Client: My target is a DUF1799 domain-containing protein from Alcaligenaceae: MWPENLPTFEAFIALSHCWTWVAPAMGRPVRVGIPSAEIESTLRLLRVKRRVRREMFIELRAMERAALEVFESNE

The starting nanobody is: EVQLVESGGGLVQPGGSLRLSCAASGFTISNYPMSWVRQAPGKGLEWIGVILIGGYTFYNPSLKSLVTISRDNSKNTLYLQMNSLRAEDTATYYCARDSPESFLSGRYETDIWGQGTTVTVSS

Folding the sequences together gives this model.
């Protein structure tokens, strides 16, 4: 149902392989976040205009936070 | 049982404002992405926007200046504020619970639909 032309959402999906994992002493590895360098390089490769990069970065961090809550409830 | 019930629709004059409500039962709305969708008579579904689990909102760019999505977690209720309404905003408005996994995969999928509330904008 979401429109196919949401650029921030497309960037978020492109970052799906860039999650940082931490292995606790007891238990399974968990995702903790996406490095800023991965976000920066992805926005550059997608040719996001410099003017909107700050806004998209903020939105990507909001999506990251939402995803972490899903991961915590599923794992 | 899981249920979404929209309310607040009706007749409004062009330029007017309206706030729609979507009461949820059987689940906690803050644990799911929640969307508003509309369907004008004889037209397809048009996505309005979503409020994510963390509370951040995304909107259809063509509607962004006219709408605001919010929620009240203590009442388990989703809201759609609409301003500067036009005749083309006449539609049935639905709230929807989205699958959290569909947001992660980029494949939007709605788990639960409300019955809809009708908004008519007419002079």
């Amino acid at each position: 149902m979401w429109p196919e032309n949401l650029p921030t959402f497309e960037a978020f999906i492109a970052l799906s392989h860039c999650w940082t994992w931490v292995a606790p002493a007891m238990g399974r590895p968990v995702r903790v976040g996406i490095p800023s360098a991965e976000i920066e390089s992805t926005l550059r490769l997608l040719r996001v205009k410099r003017r909107v990069r700050r806004e998209m970065f903020i939105e990507l961090r909001a999506m990251e936070r939402a995803a972490l809550e899903v991961f915590e409830s599923n794992e | 049982e899981v249920q979404l019930v929209e309310s607040g629709g009706g007749l409004v004059q062009p330029g007017g404002s309206l706030r729609l409500s979507c009461a949820a039962s059987g689940f906690t709305i803050s644990n799911y992405p929640m969307s508003w969708v509309r369907q004008a008579p004889g037209k397809g579904l048009e996505w309005i926007g979503v409020i994510l689990i963390g509370g951040y909102t995304f909107y259809n760019p063509s509607l962004k200046s006219l709408v605001t999505i919010s929620r009240d977690n203590s009442k388990n209720t989703l809201y759609l504020q609409m301003n500067s309404l036009r005749a083309e905003d006449t539609a049935t408005y639905y709230c929807a619970r989205d699958s959290p996994e569909s947001f992660l995969s980029g494949r939007y999928e709605t788990d639960i639909w409300g019955q809809g509330t009708t908004v008519t904008v007419s002079s």

Where does it sit?

Consultant: On a mostly helical surface, plus the loop holding target Met1 and Trp2. The nanobody's framework covers that loop, CDR2 lies along target Glu59 to Glu69, and CDR3 reaches target Trp2, Phe12 and the stretch from Met63 to Asn74. Numbering is sequential along each chain, not by an antibody scheme. All structures and changes in binding here are computed rather than measured.

Client: What does Pro33→Tyr do?

Consultant: Predicted affinity falls. In CDR1, Pro33 only grazes target Trp2. A tyrosine may be too bulky there, but the variant has no reliable pose to check that against. The starting design remains the parent, the best so far, on which each new variant is built.

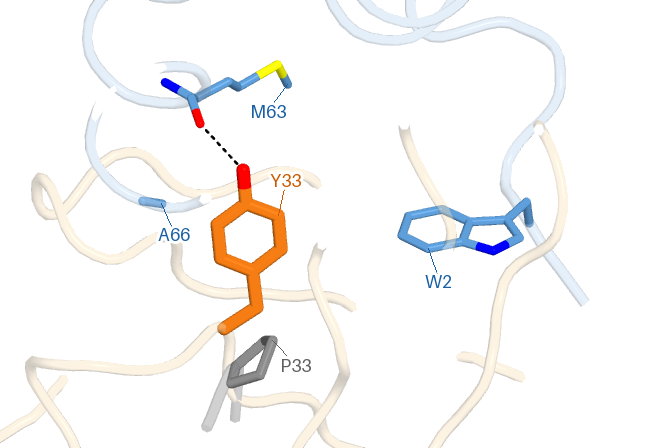
Pro33→Tyr near target Trp2, Met63 and Ala66, with the old side chain gray, the new one orange and target residues blue. Each close-up shows one of several predicted models, with close polar atoms joined by dashes; the discussion ignores those that don't recur across predictions.

Client: And Phe103→Tyr?

Consultant: It is predicted to bind more weakly. Phe103, in CDR3, lies against target Trp2, Phe12, Met63, Ala66 and Ala67. The tyrosine cannot be placed with confidence, though burying a hydroxyl among such nonpolar neighbors would plausibly be costly.

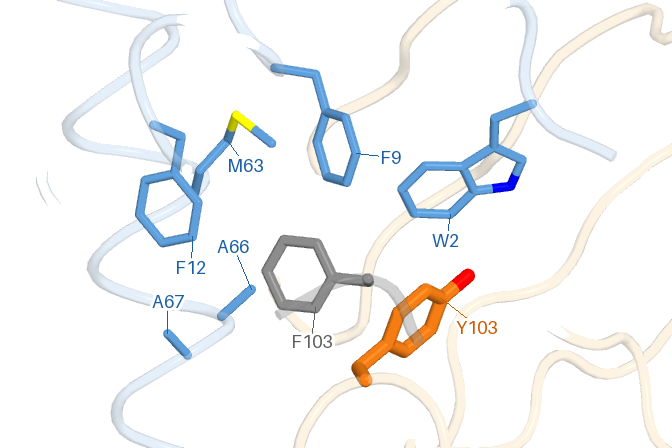
Phe103→Tyr laid onto the parent's pose, among target Trp2, Phe12, Met63 and Ala67.

Client: What about Ile53→Phe in CDR2?

Consultant: Predicted affinity is lower. Ile53 rests on target Glu69. With no dependable pose for the variant, the contacts cannot say why the ring does worse.

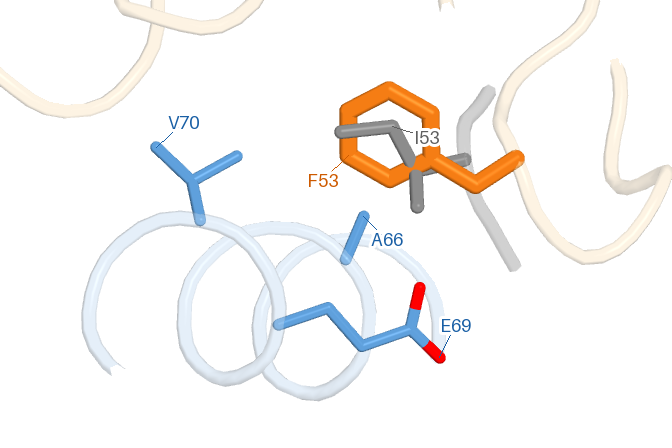
Ile53→Phe beside target Ala66, Glu69 and Val70.

Client: How does Phe103→Ile + Ser105→Tyr fare?

Consultant: Predicted affinity rises sharply, and this becomes the parent. Ile103 keeps target Phe12 and Met63 from the ring's wider set of contacts, while Tyr105, like the serine, just brushes target Ile13. Elsewhere, binder Val37 and Leu45 gain target Trp2 and binder Ile53 gains Ala66, although losses include binder Glu101's hydrogen bond to Asn74. A smaller hydrophobe at 103 may let the interface settle better, but neither mutation can take the credit alone.

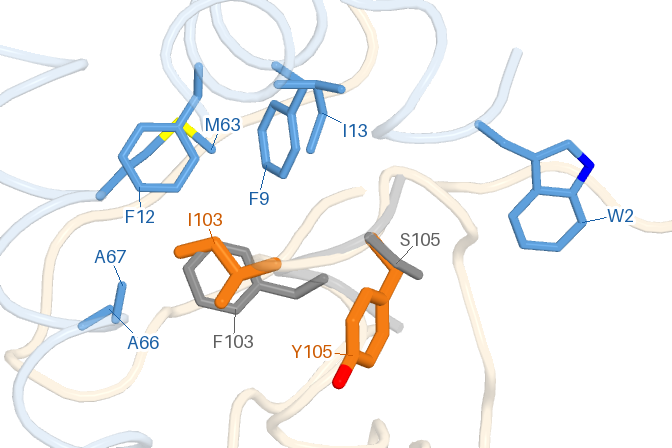
Phe103→Ile + Ser105→Tyr with target Trp2, Phe12, Ile13 and Met63.

Client: What happens with Gly106→Gln?

Consultant: It is expected to reduce affinity greatly. Gly106 sits in CDR3 at the fringe of target Glu4 and Ile13. The variant's placement is uncertain, so crowding by the long polar side chain is only a guess.

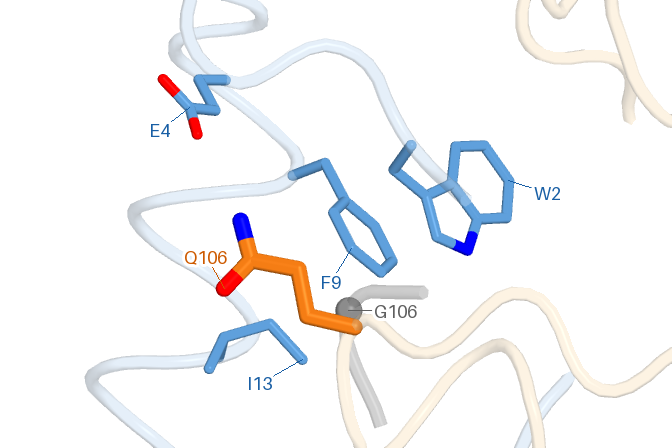
Gly106→Gln near target Glu4, Phe9 and Ile13.

Client: And Tyr105→Asn?

Consultant: Predicted affinity is much lower. Either side chain only skims target Ile13, so the direct contacts don't explain it. Farther off, target Trp2 trades binder Val37 and Leu45 for Val50, Leu52 and Ile103, and binder Trp47 loses target Leu6, which suggests a shift in how the nanobody sits.

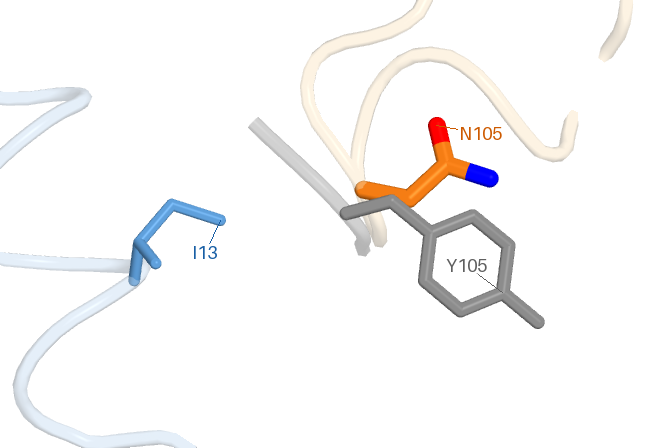
Tyr105→Asn beside target Ile13.

Client: What does Ile53→Phe do on this parent?

Consultant: The variant is predicted to bind far more weakly. The ring keeps isoleucine's contacts with target Ala66 and Glu69 and adds Val70. However, binder Pro100 loses that same Val70, and binder Leu52 loses target Met63. The ring seems to gain contact at its neighbors' expense.

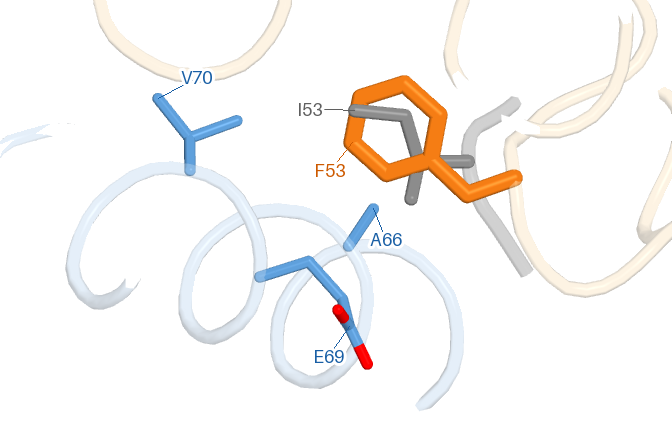
Ile53→Phe against target Ala66, Glu69 and Val70.

Client: How about Tyr108→Trp in CDR3?

Consultant: It is predicted to bind more tightly, so Trp108 is carried forward. The residue keeps its contact with target Pro3 and its backbone hydrogen bond to Glu4, while exchanging Trp2 for Phe9. Binder Leu45 also lets go of Trp2. The larger indole probably suits the nonpolar surface formed by Pro3 and Phe9 well enough to outweigh those losses.

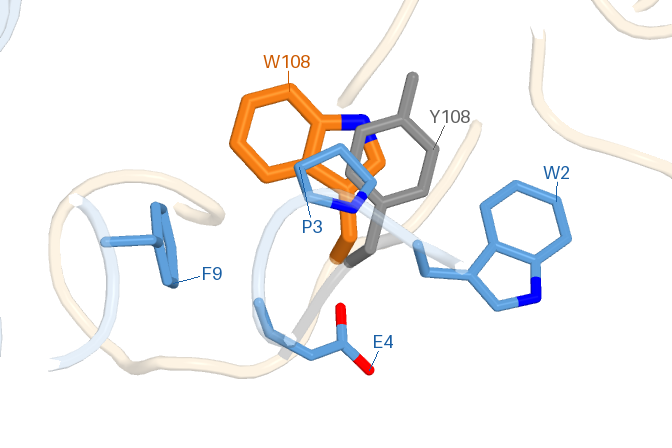
Tyr108→Trp with target Trp2, Pro3, Glu4 and Phe9.

Client: And Ile53→Tyr?

Consultant: Predicted affinity falls. Like phenylalanine, tyrosine adds target Val70 to Ala66 and Glu69. Binder Ile103 picks up Ala66, but both it and Leu52 lose target Met63. Again, a ring here may lever nearby side chains off the methionine.

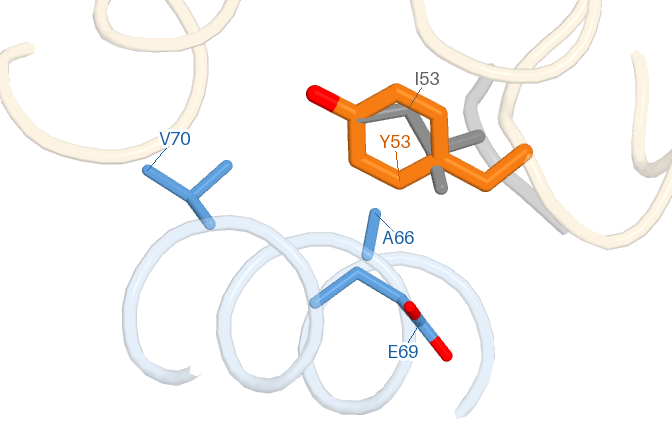
Ile53→Tyr beside target Ala66, Glu69 and Val70.

Client: What comes of Leu52→Val + Ile53→Trp?

Consultant: Predicted affinity falls steeply. Trp53 reaches target Val70 as the other rings do, while the shorter Val52 keeps target Ala66 but not Met63. Binder Phe58 also loses target Thr8. Too little reach at 52, too much bulk at 53, or both could be responsible.

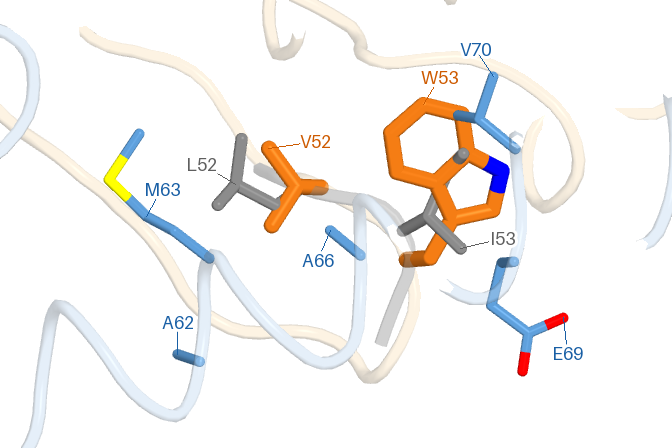
Leu52→Val + Ile53→Trp with target Met63, Ala66, Glu69 and Val70.

Client: And Pro100→Val + Tyr108's replacement, Trp108→Leu?

Consultant: That pair is predicted to bind much more weakly. In CDR3, Val100 touches target Val70 just as proline does. Leu108 meets only target Trp2, giving up Pro3, Phe9 and the backbone hydrogen bond to Glu4. Those losses are a plausible cause, though removing proline may also loosen the loop.

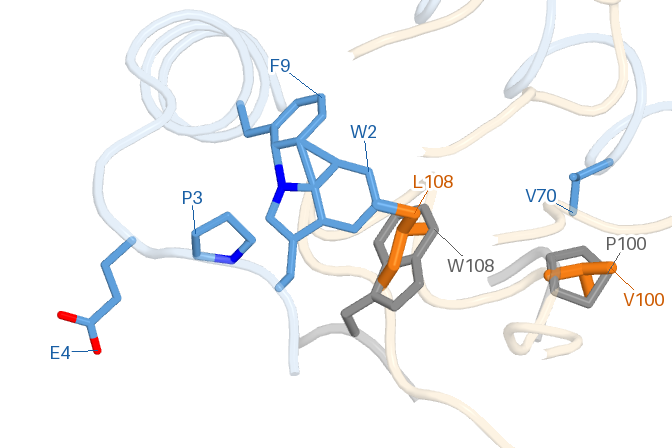
Pro100→Val + Trp108→Leu with target Trp2, Pro3, Glu4, Phe9 and Val70.

Client: What does Gly106→Thr do?

Consultant: Predicted affinity is about the same, and the parent keeps glycine. Threonine makes real contact with target Ile13, and binder Glu101 gains target Val70, without a net benefit. Position 106 can apparently take a compact side chain, at least in this parent.

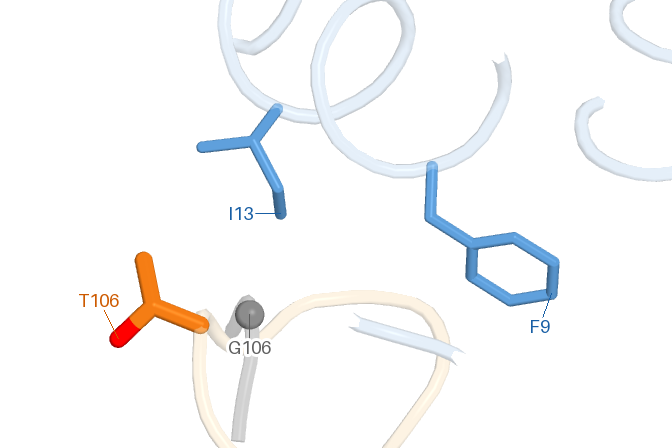
Gly106→Thr near target Phe9 and Ile13.

Client: How about Leu104→Ile?

Consultant: Predicted affinity hardly moves. Leu104, in CDR3, covers target Ala67, Val70 and Phe71. Its isomer holds the latter two, so the Ala67 contact looks dispensable here. Leucine stays.

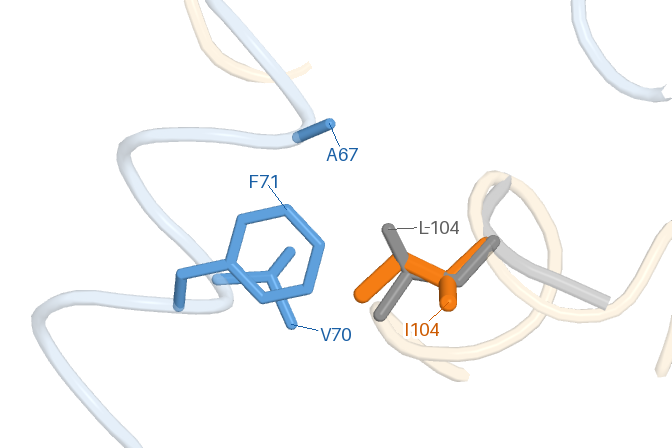
Leu104→Ile against target Ala67, Val70 and Phe71.

Client: And Leu104→Phe?

Consultant: It is predicted to bind about as tightly as the parent, which stands. The ring covers the same three target residues, while binder Ile103 loses Ala67. This patch seems to accept hydrophobic side chains of several shapes.

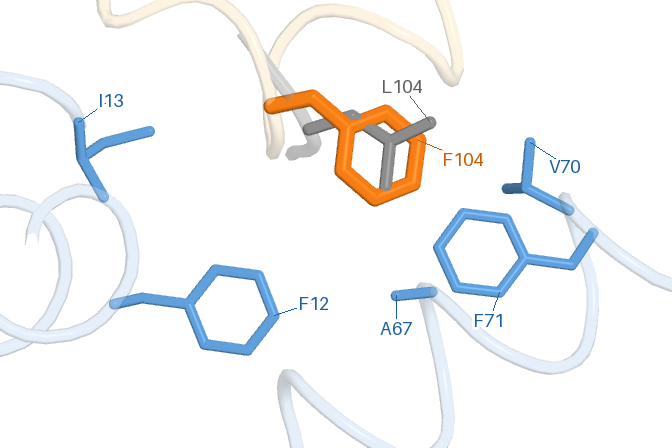
Leu104→Phe among target Phe12, Ile13, Ala67, Val70 and Phe71.

Client: What about Pro100→Val + Ser102→Ile?

Consultant: The pair is expected to reduce affinity. Position 100 keeps target Val70, and neither residue at 102 has a lasting target contact. Around them, binder Ile103 trades target Met63 for Ala66 and binder Leu104 loses Ala67, while binder Leu45 and Trp108 gain Trp2. That suggests an altered CDR3 shape, which either mutation could cause.

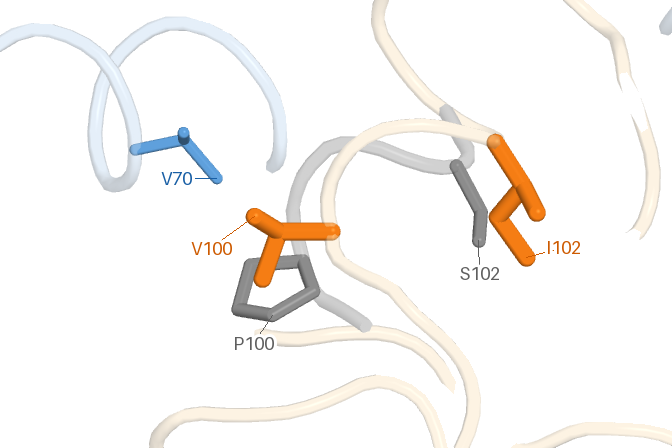
Pro100→Val + Ser102→Ile with target Val70.

Client: How does Leu52→Ile fare?

Consultant: Predicted affinity is higher, making this the new parent. The CDR2 side chain keeps target Met63 and swaps Ala66 for Ala62. Since the two residues are equal in size, the gain probably comes from shape, with branching nearer the backbone fitting this part of the helix better.

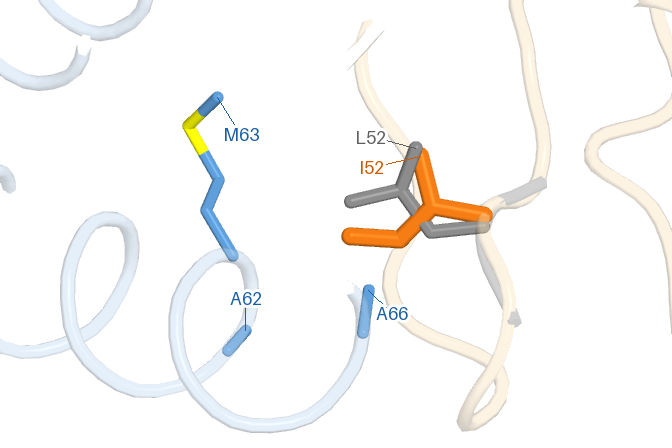
Leu52→Ile against target Ala62, Met63 and Ala66.

Client: And Ile53→Phe + Tyr56→Phe?

Consultant: Predicted affinity is far lower. Phe56 retains target Glu59 and Ala62 without the hydroxyl, and Phe53 adds Val70. Binder Ile52 loses both target Ala62 and Met63, and binder Ile103 loses Met63 too. This resembles the other rings at 53, although a cost from Phe56 cannot be excluded.

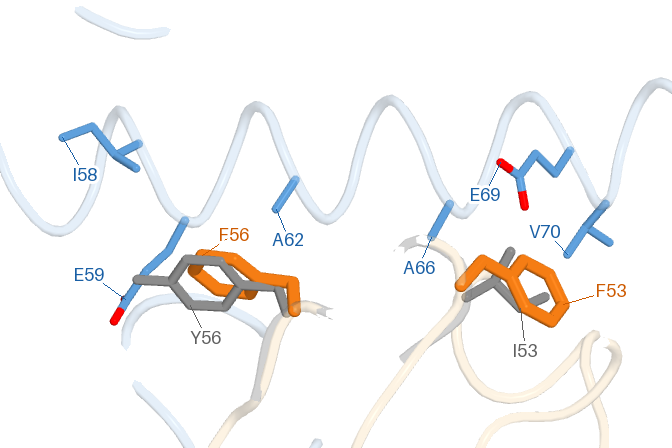
Ile53→Phe + Tyr56→Phe with target Glu59, Ala62, Ala66, Glu69 and Val70.

Client: What does Tyr105→Thr do?

Consultant: Predicted affinity is essentially unchanged, so tyrosine stays. Both make only glancing contact with target Ile13. An aromatic ring is evidently not required here, so its absence alone is unlikely to explain the asparagine result.

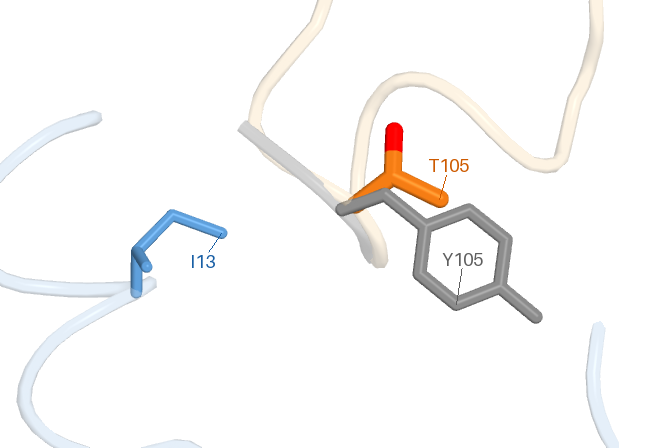
Tyr105→Thr beside target Ile13.

Client: Which design comes out best overall?

Consultant: The one carrying Leu52→Ile + Phe103→Ile + Ser105→Tyr + Tyr108→Trp. It is predicted to bind much more tightly than the start, with a confidently modelled interface. Its sequence is: EVQLVESGGGLVQPGGSLRLSCAASGFTISNYPMSWVRQAPGKGLEWIGVIIIGGYTFYNPSLKSLVTISRDNSKNTLYLQMNSLRAEDTATYYCARDSPESILYGRWETDIWGQGTTVTVSS

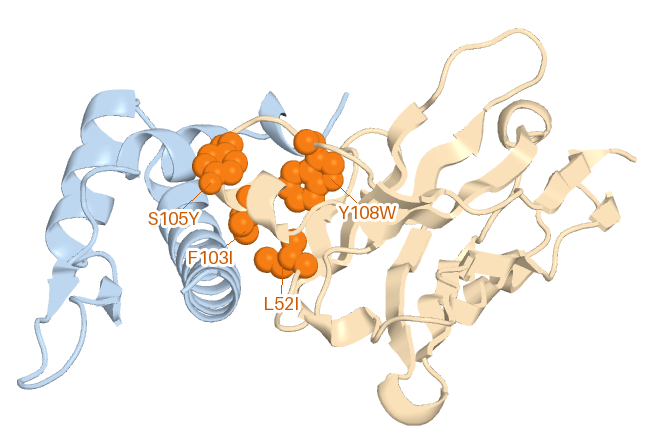
The whole final complex, with the target pale blue, the binder pale orange and side chains that differ from the start as orange spheres.

Client: So what does this target want from a binder?

Consultant: The predictions favor mid-sized, branched hydrophobes around target Met63: Ile52 on Ala62 and Met63, Ile53 on Ala66 and Glu69, and Ile103 on Phe12, Met63 and Ala67, though Ile103's benefit is seen only together with Tyr105. At binder position 108 they favor tryptophan, spanning target Pro3 and Phe9 with a backbone hydrogen bond to Glu4. Position 104 takes leucine, isoleucine or phenylalanine against target Val70 and Phe71.

Binder Trp47 on the target's N-terminal residues, Phe58 between target Phe9 and Met63, and Lys64's salt bridge to target Glu55 also carry the modelled interface, though no variant tests them.

The predictions disfavor aromatic rings at binder position 53, tyrosine at 33 or 103, asparagine at 105 and glutamine at 106. Keeping Pro100 is prudent, although it is only replaced in pairs of mutations. Above all, they argue against adding bulk that gains a contact at the edge while giving up packing on target Met63.